# Changing a nanobody against Acidocella TonB

The surface this nanobody covered was a patch of helices and adjoining loop on the energy transducer TonB from Acidocella, with exposed aromatic and other nonpolar side chains lying among polar ones. All structures and outcomes here were computed, not measured.

The target, possibly a single domain of the protein: MNNMSYGTPAPPVPQAHRAMNLSLPMSDAQAVNAPELTIKGNIGADWNAALSKWVNDHKYYPEAAAAQGQQGSVQVEFTVDRQGNVTGLHMLSSSGSPFLDQAWMGMFADNQLPPFPPGTKDSHITVDATMHYEIVP

The starting nanobody: EVQLVESGGGLVQPGGSLRLSCAASGGLSSNDVMGWFRQAPGKEREFVAAILLLDGSTAYADSVKGRFTISADNSKNTAYLQMNSLKPEDTAVYYCAKERDRRFGDWGQGTLVTVSS

Structure prediction before any mutation:
Amino acid sequence: MNNMSYGTPAPPVPQAHRAMNLSLPMSDAQAVNAPELTIKGNIGADWNAALSKWVNDHKYYPEAAAAQGQQGSVQVEFTVDRQGNVTGLHMLSSSGSPFLDQAWMGMFADNQLPPFPPGTKDSHITVDATMHYEIVP
Amino acid sequence: EVQLVESGGGLVQPGGSLRLSCAASGGLSSNDVMGWFRQAPGKEREFVAAILLLDGSTAYADSVKGRFTISADNSKNTAYLQMNSLKPEDTAVYYCAKERDRRFGDWGQGTLVTVSS
């Protein structure tokens, strides 16, 4: 679990990722994905930083989408409890690619997020999360 | 982690058809993405097709669109590649794969397809 605390939200600029391993037609092409997080509720900035780091450590460009040059933005909303459990996950906006949509949705559906810091009074926090998937030639 | 076993490869004449199967031990979940890749001698492995098990959405390489169809039978934990109108350039070892750890991480041993007169 990547629990490093940075006092900042998700980075505003896209990070380049190697979109390919040996199994993709686009060798060395750069997939650019930049998450944006909006946290709704009373929770400390150290959790915001932990969540941002967790998202950056887990994000990826699906190989099926990269192989077909699929791009777009996916927005989801979900609720997190004190232990990092996700509920109420649903899509607010589709990228137009089921592979991109499922990659972003599945990242939150299948994992436990960082737990709340001690002293957090809200029992649940709502997060709007957007991922921008781009491929840079 | 899932073990994948391909079958159905063989020798076929141009214009012919084959159906490849990929049996997954250990089960598949609705969130899984299954794919087919191929590697011809002396060439890099290339994407052929993928299916998102959740809703059946598919993706195909341009070279196979209209000729190949990927499908899945969740009750049998099996993905299929129906290959029609086969051409000599389709000759390759075909690999089944499943996404794991944010990439195609589970791979079968491959099944040889030879398209020749």
């Amino acid at each position: 679990m990547n629990n490093m605390s940075y006092g900042t939200p998700a980075p505003p600029v896209p990070q380049a990722h190697r979109a390919m391993n040996l199994s993709l037609p686009m060798s060395d092409a750069q997939a650019v994905n930049a998450p944006e997080l909006t946290i709704k509720g009373n929770i400390g900035a150290d959790w915001n930083a932990a969540l941002s780091k967790w998202v950056n450590d887990h994000k990826y460009y699906p190989e099926a989408a990269a192989a077909q040059g699929q791009q777009g933005s996916v927005q989801v909303e979900f609720t997190v409890d004190r232990q990092g459990n996700v509920t109420g996950l649903h899509m607010l906006s589709s990228s137009g690619s089921p592979f991109l949509d499922q990659a972003w949705m599945g990242m939150f559906a299948d994992n436990q997020l960082p737990p709340f810091p001690p002293g957090t009074k809200d029992s649940h926090i709502t997060v709007d999360a957007t991922m921008h998937y781009e491929i840079v030639p | 982690e899932v073990q994948l076993v391909e079958s159905g490869g063989g020798l076929v004449q141009p214009g012919g058809s084959l159906r490849l199967s990929c049996a997954a031990s250990g089960g598949l979940s609705s969130n899984d993405v299954m794919g087919w890749f191929r590697q011809a001698p002396g060439k890099e492995r290339e994407f052929v097709a993928a299916i998102l098990l959740l809703d059946g959405s598919t993706a195909y390489a341009d070279s196979v669109k209209g000729r190949f169809t990927i499908s899945a039978d969740n009750s049998k934990n099996t993905a299929y590649l129906q290959m029609n109108s086969l051409k000599p350039e389709d000759t390759a070892v075909y690999y089944c794969a499943k996404e794991r750890d944010r990439r195609f991480g589970d791979w079968g041993q491959g099944t040889l397809v030879t398209v020749s007169s």

Numbering is sequential along each chain and follows no antibody scheme. In the starting model, the binder's V33 and CDR2 gathered around target P98, F99 and Q102. Framework F47 lay against target A64 and A67, and CDR3 reached target D57, H58, Y60 and E63. Each step changed the baseline, meaning the best design so far.

1. What L52W with A59D did to predicted binding was weaken it severely. In CDR2, L52 had rested against target P98, F99 and Q102, and A59 against Q68 and F99. The variant could not be placed reliably, so there were no new contacts to read. Tryptophan may have been too bulky, or aspartate too costly to bury beside a phenyl ring, but the two were not separated.

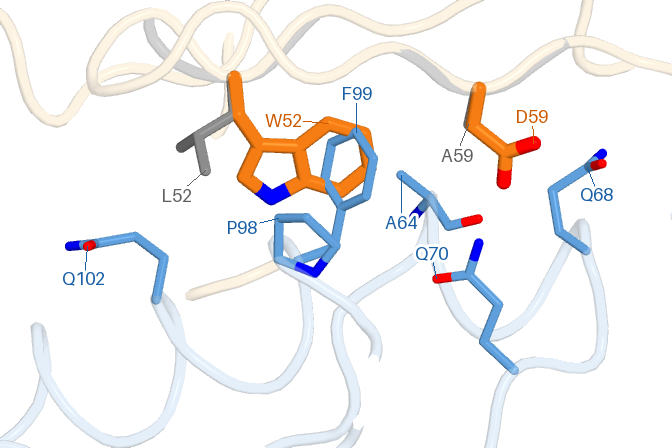
L52W and A59D laid onto the earlier pose near target P98, F99 and Q68, with old side chains gray, new ones orange and target residues blue. Here and below, any dashes link polar atoms that lie close in one sampled model; the text counts only contacts that most of the models share.

2. Once A50W and S57R were introduced, the modelled interaction weakened sharply. These small CDR2 residues had sat against the target, A50 on F99 and S57 on P98, and with both enlarged no dependable pose emerged. Crowding seems likely, since a site that fits an alanine methyl closely seldom has room for an indole.

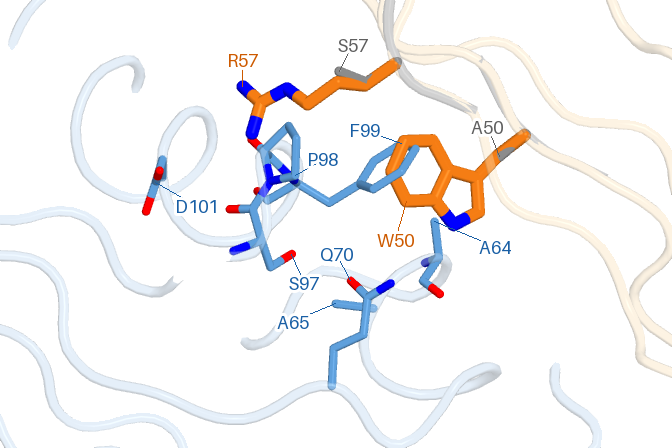
A50W and S57R laid onto the earlier pose near target A64, P98 and F99.

3. With D101G, binding was expected to increase, and this variant became the baseline. D101 in CDR3 had made no steady contact, and glycine only grazed target Y60, but the pose shifted. Binder R102 gave up its hydrogen bond to the target D57 backbone and its packing against H58 and Y60, while binder E99 and R103 settled against target Y60. The benefit was probably indirect, with glycine's backbone freedom letting its neighbours rearrange around the tyrosine.

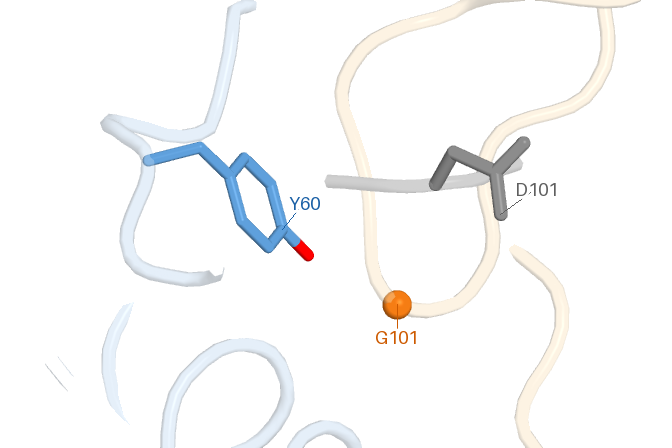
D101G beside target Y60, with the old binder laid onto the new pose.

4. The change S57L left the binder's predicted hold far looser. Serine had lain against target P98, whereas the leucine variant had no trustworthy pose. Leucine might seem a natural partner for a proline ring, but its branched bulk apparently did not fit this part of CDR2.

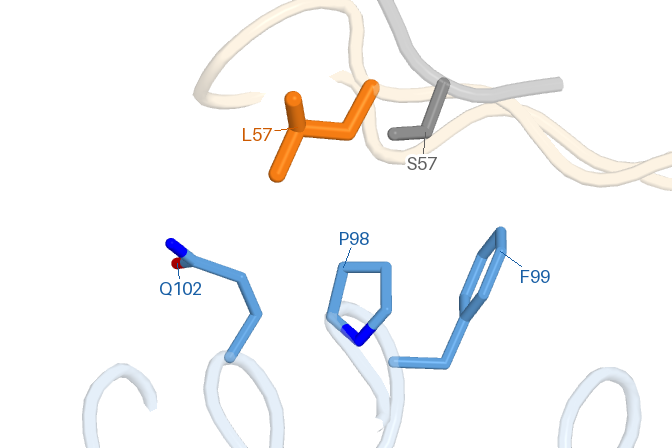
S57L with target P98, F99 and Q102.

5. For L54F, computed affinity stayed about level, and the baseline was kept. L54 in CDR2 had only brushed target Q102, and in the shifted pose phenylalanine found no steady partner. This position seemed too peripheral for a larger nonpolar side chain to matter.

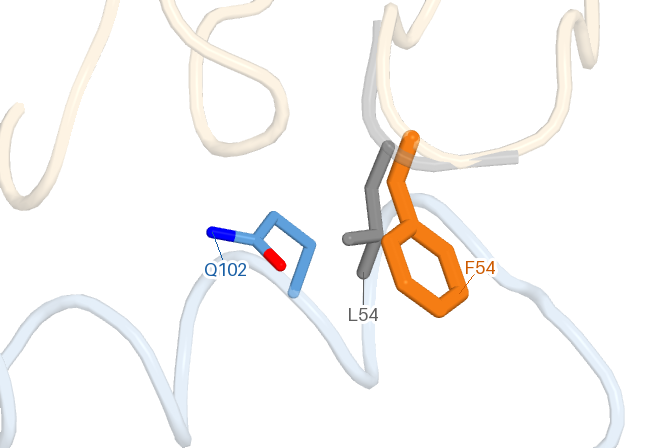
L54F near target Q102.

6. Predicted affinity for S57D with R103Y went down steeply. The pose moved, and aspartate still met target P98, but the new tyrosine in CDR3 lost the arginine's contact with target Y60. Offering one aromatic ring to another did not produce stacking. Either that loss or a carboxylate beside the nonpolar proline could have been responsible.

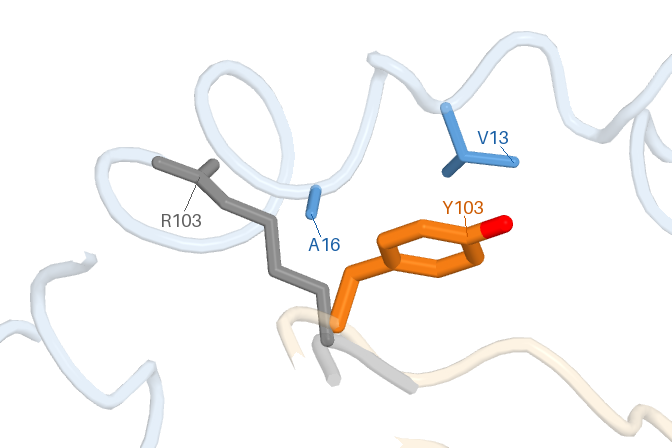
R103Y with target V13 and A16, the old binder laid onto the new pose.

7. S57R together with R100Y weakened predicted binding. In a shifted pose, R57 remained against target P98. In the baseline, R100 in CDR3 had formed a salt bridge with target D110; tyrosine replaced this with a hydrogen bond and also leaned on G106, while the binder's N31 gained a backbone hydrogen bond to Q102. The added contacts may not have repaid the lost charge pair, though the enlargement at 57 could equally have been the cost.

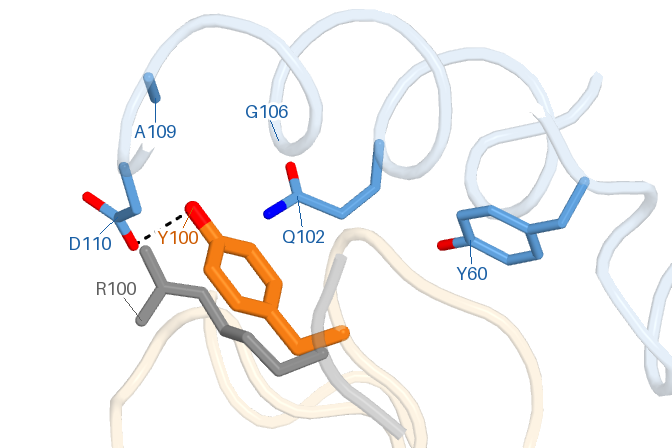
R100Y among target Q102, G106 and D110.

8. Once G101K was introduced, the computed interaction weakened. Lysine only skimmed target Y60 and N111, adding little to glycine's faint contact. The pose shifted, and binder R102 took the place of R103 against target Y60. Both aspartate and lysine had now done worse than glycine, suggesting that this position benefited from flexibility or from carrying no charged side chain.

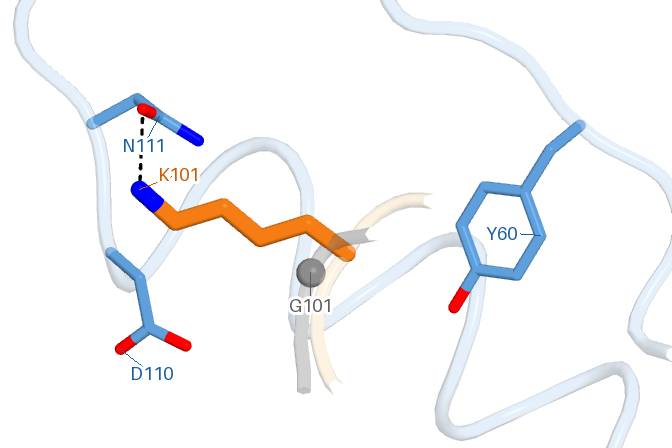
G101K near target Y60, D110 and N111, with the old binder laid onto the new pose.

9. With R103V, binding was expected to fall below the baseline. Arginine had lain against target Y60, but valine made no steady contact. As the pose moved, binder G101 gained a backbone hydrogen bond to that tyrosine, and R102 returned to target H58 and the D57 backbone. These gains evidently did not compensate, perhaps because the β-branched valine favored a less suitable loop shape.

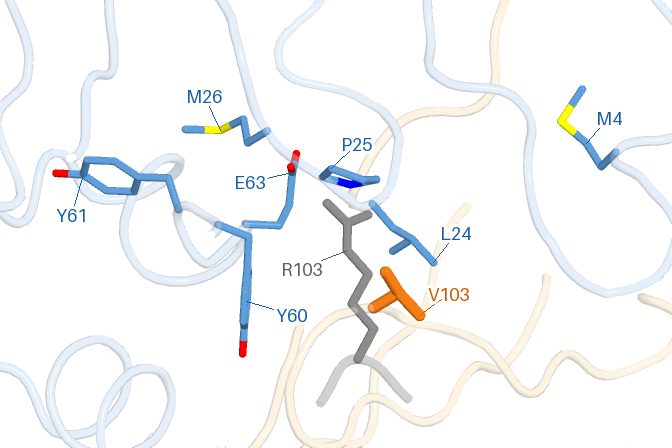
R103V near target Y60, Y61 and E63.

10. The change T58D made the modelled hold neither appreciably tighter nor looser, and it was not kept. Threonine in CDR2 had been at the fringe of target F99, and aspartate stayed at the fringe of F99 and Q68, where its charge could presumably remain solvated. The shifted pose also lost the packing of binder R103 against target Y60, so that contact alone did not decide the outcome.

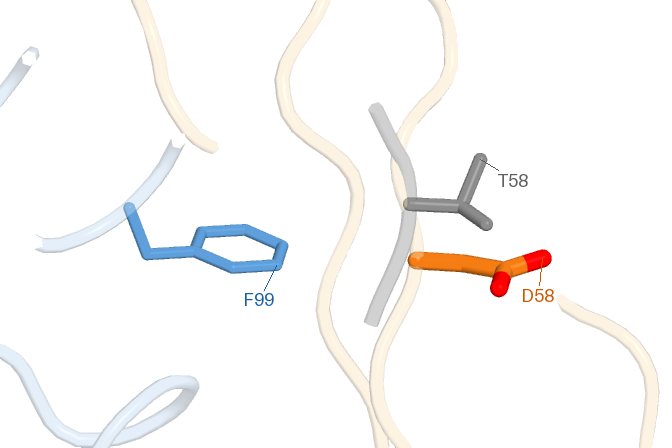
T58D near target F99.

11. For A50R with R102S, predicted affinity fell a long way. In the baseline, A50 had only lightly touched target A64 and F99, and R102 had grazed target Y60. The variant gave no reliable pose. As in step 2, a large residue at 50 accompanied the collapse, which suggests little room there, although neither step tested that position alone.

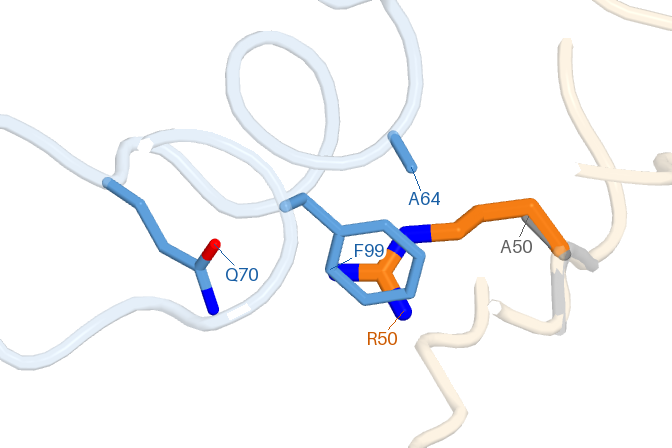
A50R laid onto the earlier pose near target A64, Q70 and F99.

12. Predicted affinity for L52F with R103P went up, and both changes entered the baseline. Phenylalanine covered the same target residues as leucine had, P98, F99 and Q102. Proline kept the contact with target Y60, and in the adjusted pose binder E99 gained a hydrogen bond to that tyrosine. Proline can rest its ring on an aromatic face while restraining a loop, which may explain why it kept a contact that tyrosine and valine had lost, but this pair could not apportion the credit.

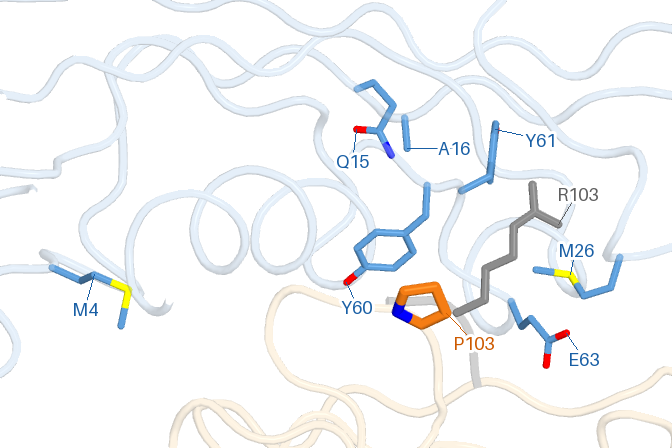
R103P near target Y60, Y61 and E63.

13. What S57N did to computed binding was weaken it. Serine now lay against both target P98 and F99, and asparagine met the same residues in a shifted pose, so the contacts did not explain the loss. Every replacement tried at 57 had been larger than serine, and a tight fit remained the simplest inference.

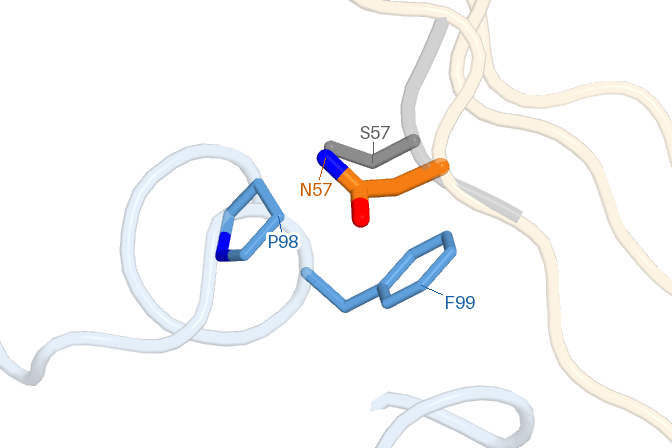
S57N against target P98 and F99.

14. Once N31S and F52L were introduced, the predicted interaction strengthened, giving a new baseline. Serine in CDR1 brushed target Q102 as asparagine had, and the restored leucine again covered P98, F99 and Q102. The pose shifted enough for framework F47 to reach target E63. Which change helped was unresolved, but phenylalanine at 52 was evidently dispensable, making P103 the likelier contributor in step 12.

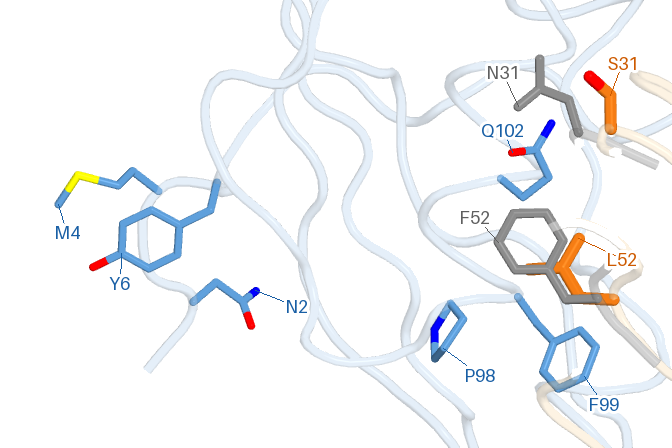
F52L and N31S near target P98, F99 and Q102.

15. With I51V and R102T, binding was expected to decrease. Valine in CDR2 remained as marginal to target F99 as isoleucine had been, and threonine kept only slight contact with target Y60 while also grazing N111. The pose moved, but these contacts offered no clear reason for the loss.

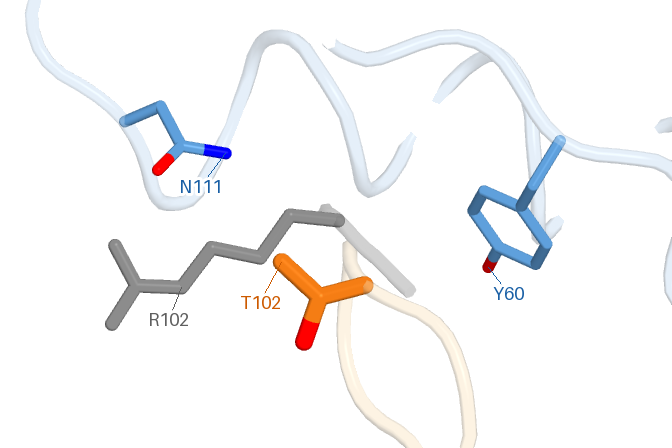
R102T near target Y60 and N111.

16. The changes I51R and P103R left the predicted hold much looser. R51, like isoleucine, scarcely reached target F99. In the shifted pose, R103 formed a salt bridge with target E63 in place of proline's packing against target Y60. Position 51 usually points into a nanobody's core, so arginine there may have disturbed CDR2, and losing the proline may have relaxed CDR3. The new salt bridge did not rescue the pair.

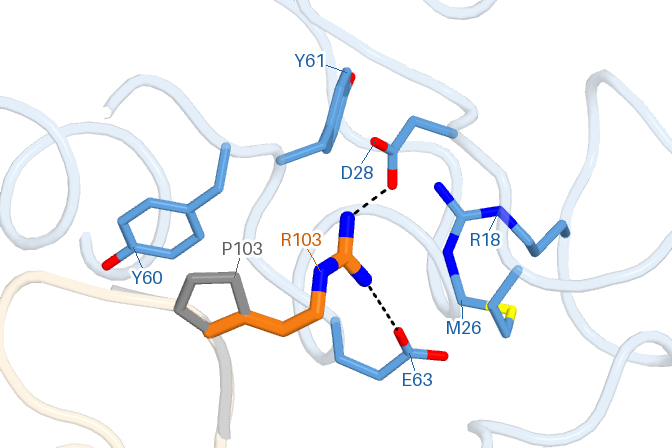
P103R near target Y60 and E63, with the old binder laid onto the new pose.

The best design was the one from step 14, carrying N31S, D101G and R103P, with leucine restored at 52. Its interface was modelled with confidence, and it was predicted to bind far better than the start.

Its sequence: EVQLVESGGGLVQPGGSLRLSCAASGGLSSSDVMGWFRQAPGKEREFVAAILLLDGSTAYADSVKGRFTISADNSKNTAYLQMNSLKPEDTAVYYCAKERGRPFGDWGQGTLVTVSS

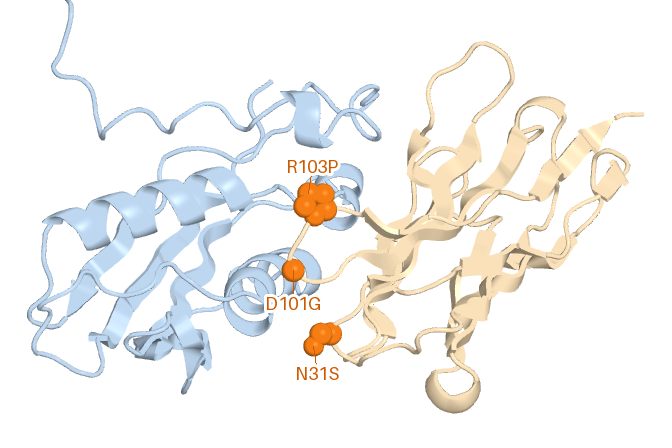
The whole final complex, with the target pale blue, the binder pale orange and side chains that differ from the start as orange spheres.

The predictions favored a close, largely nonpolar fit around target P98 and F99, supplied by binder V33, L52, S57 and A59. Leucine sufficed at 52, serine outdid every larger residue tried at 57, and alanine looked safest at 50 and 59. The framework completed this face, with F37 against target E63, F47 across E63, A64 and A67, and the backbone of binder Y60 hydrogen-bonded to target Q68.

In CDR3, the predictions favored glycine at 101 and proline at 103, with P103 and the hydrogen-bonding E99 both against target Y60, and arginine at 100 paired with target D110. They argued against bulk or charge in the snug parts of CDR2 and against a charged residue at 101. The peripheral changes at 54 and 58 brought nothing, and new hydrogen bonds or salt bridges did not by themselves mean better predicted binding.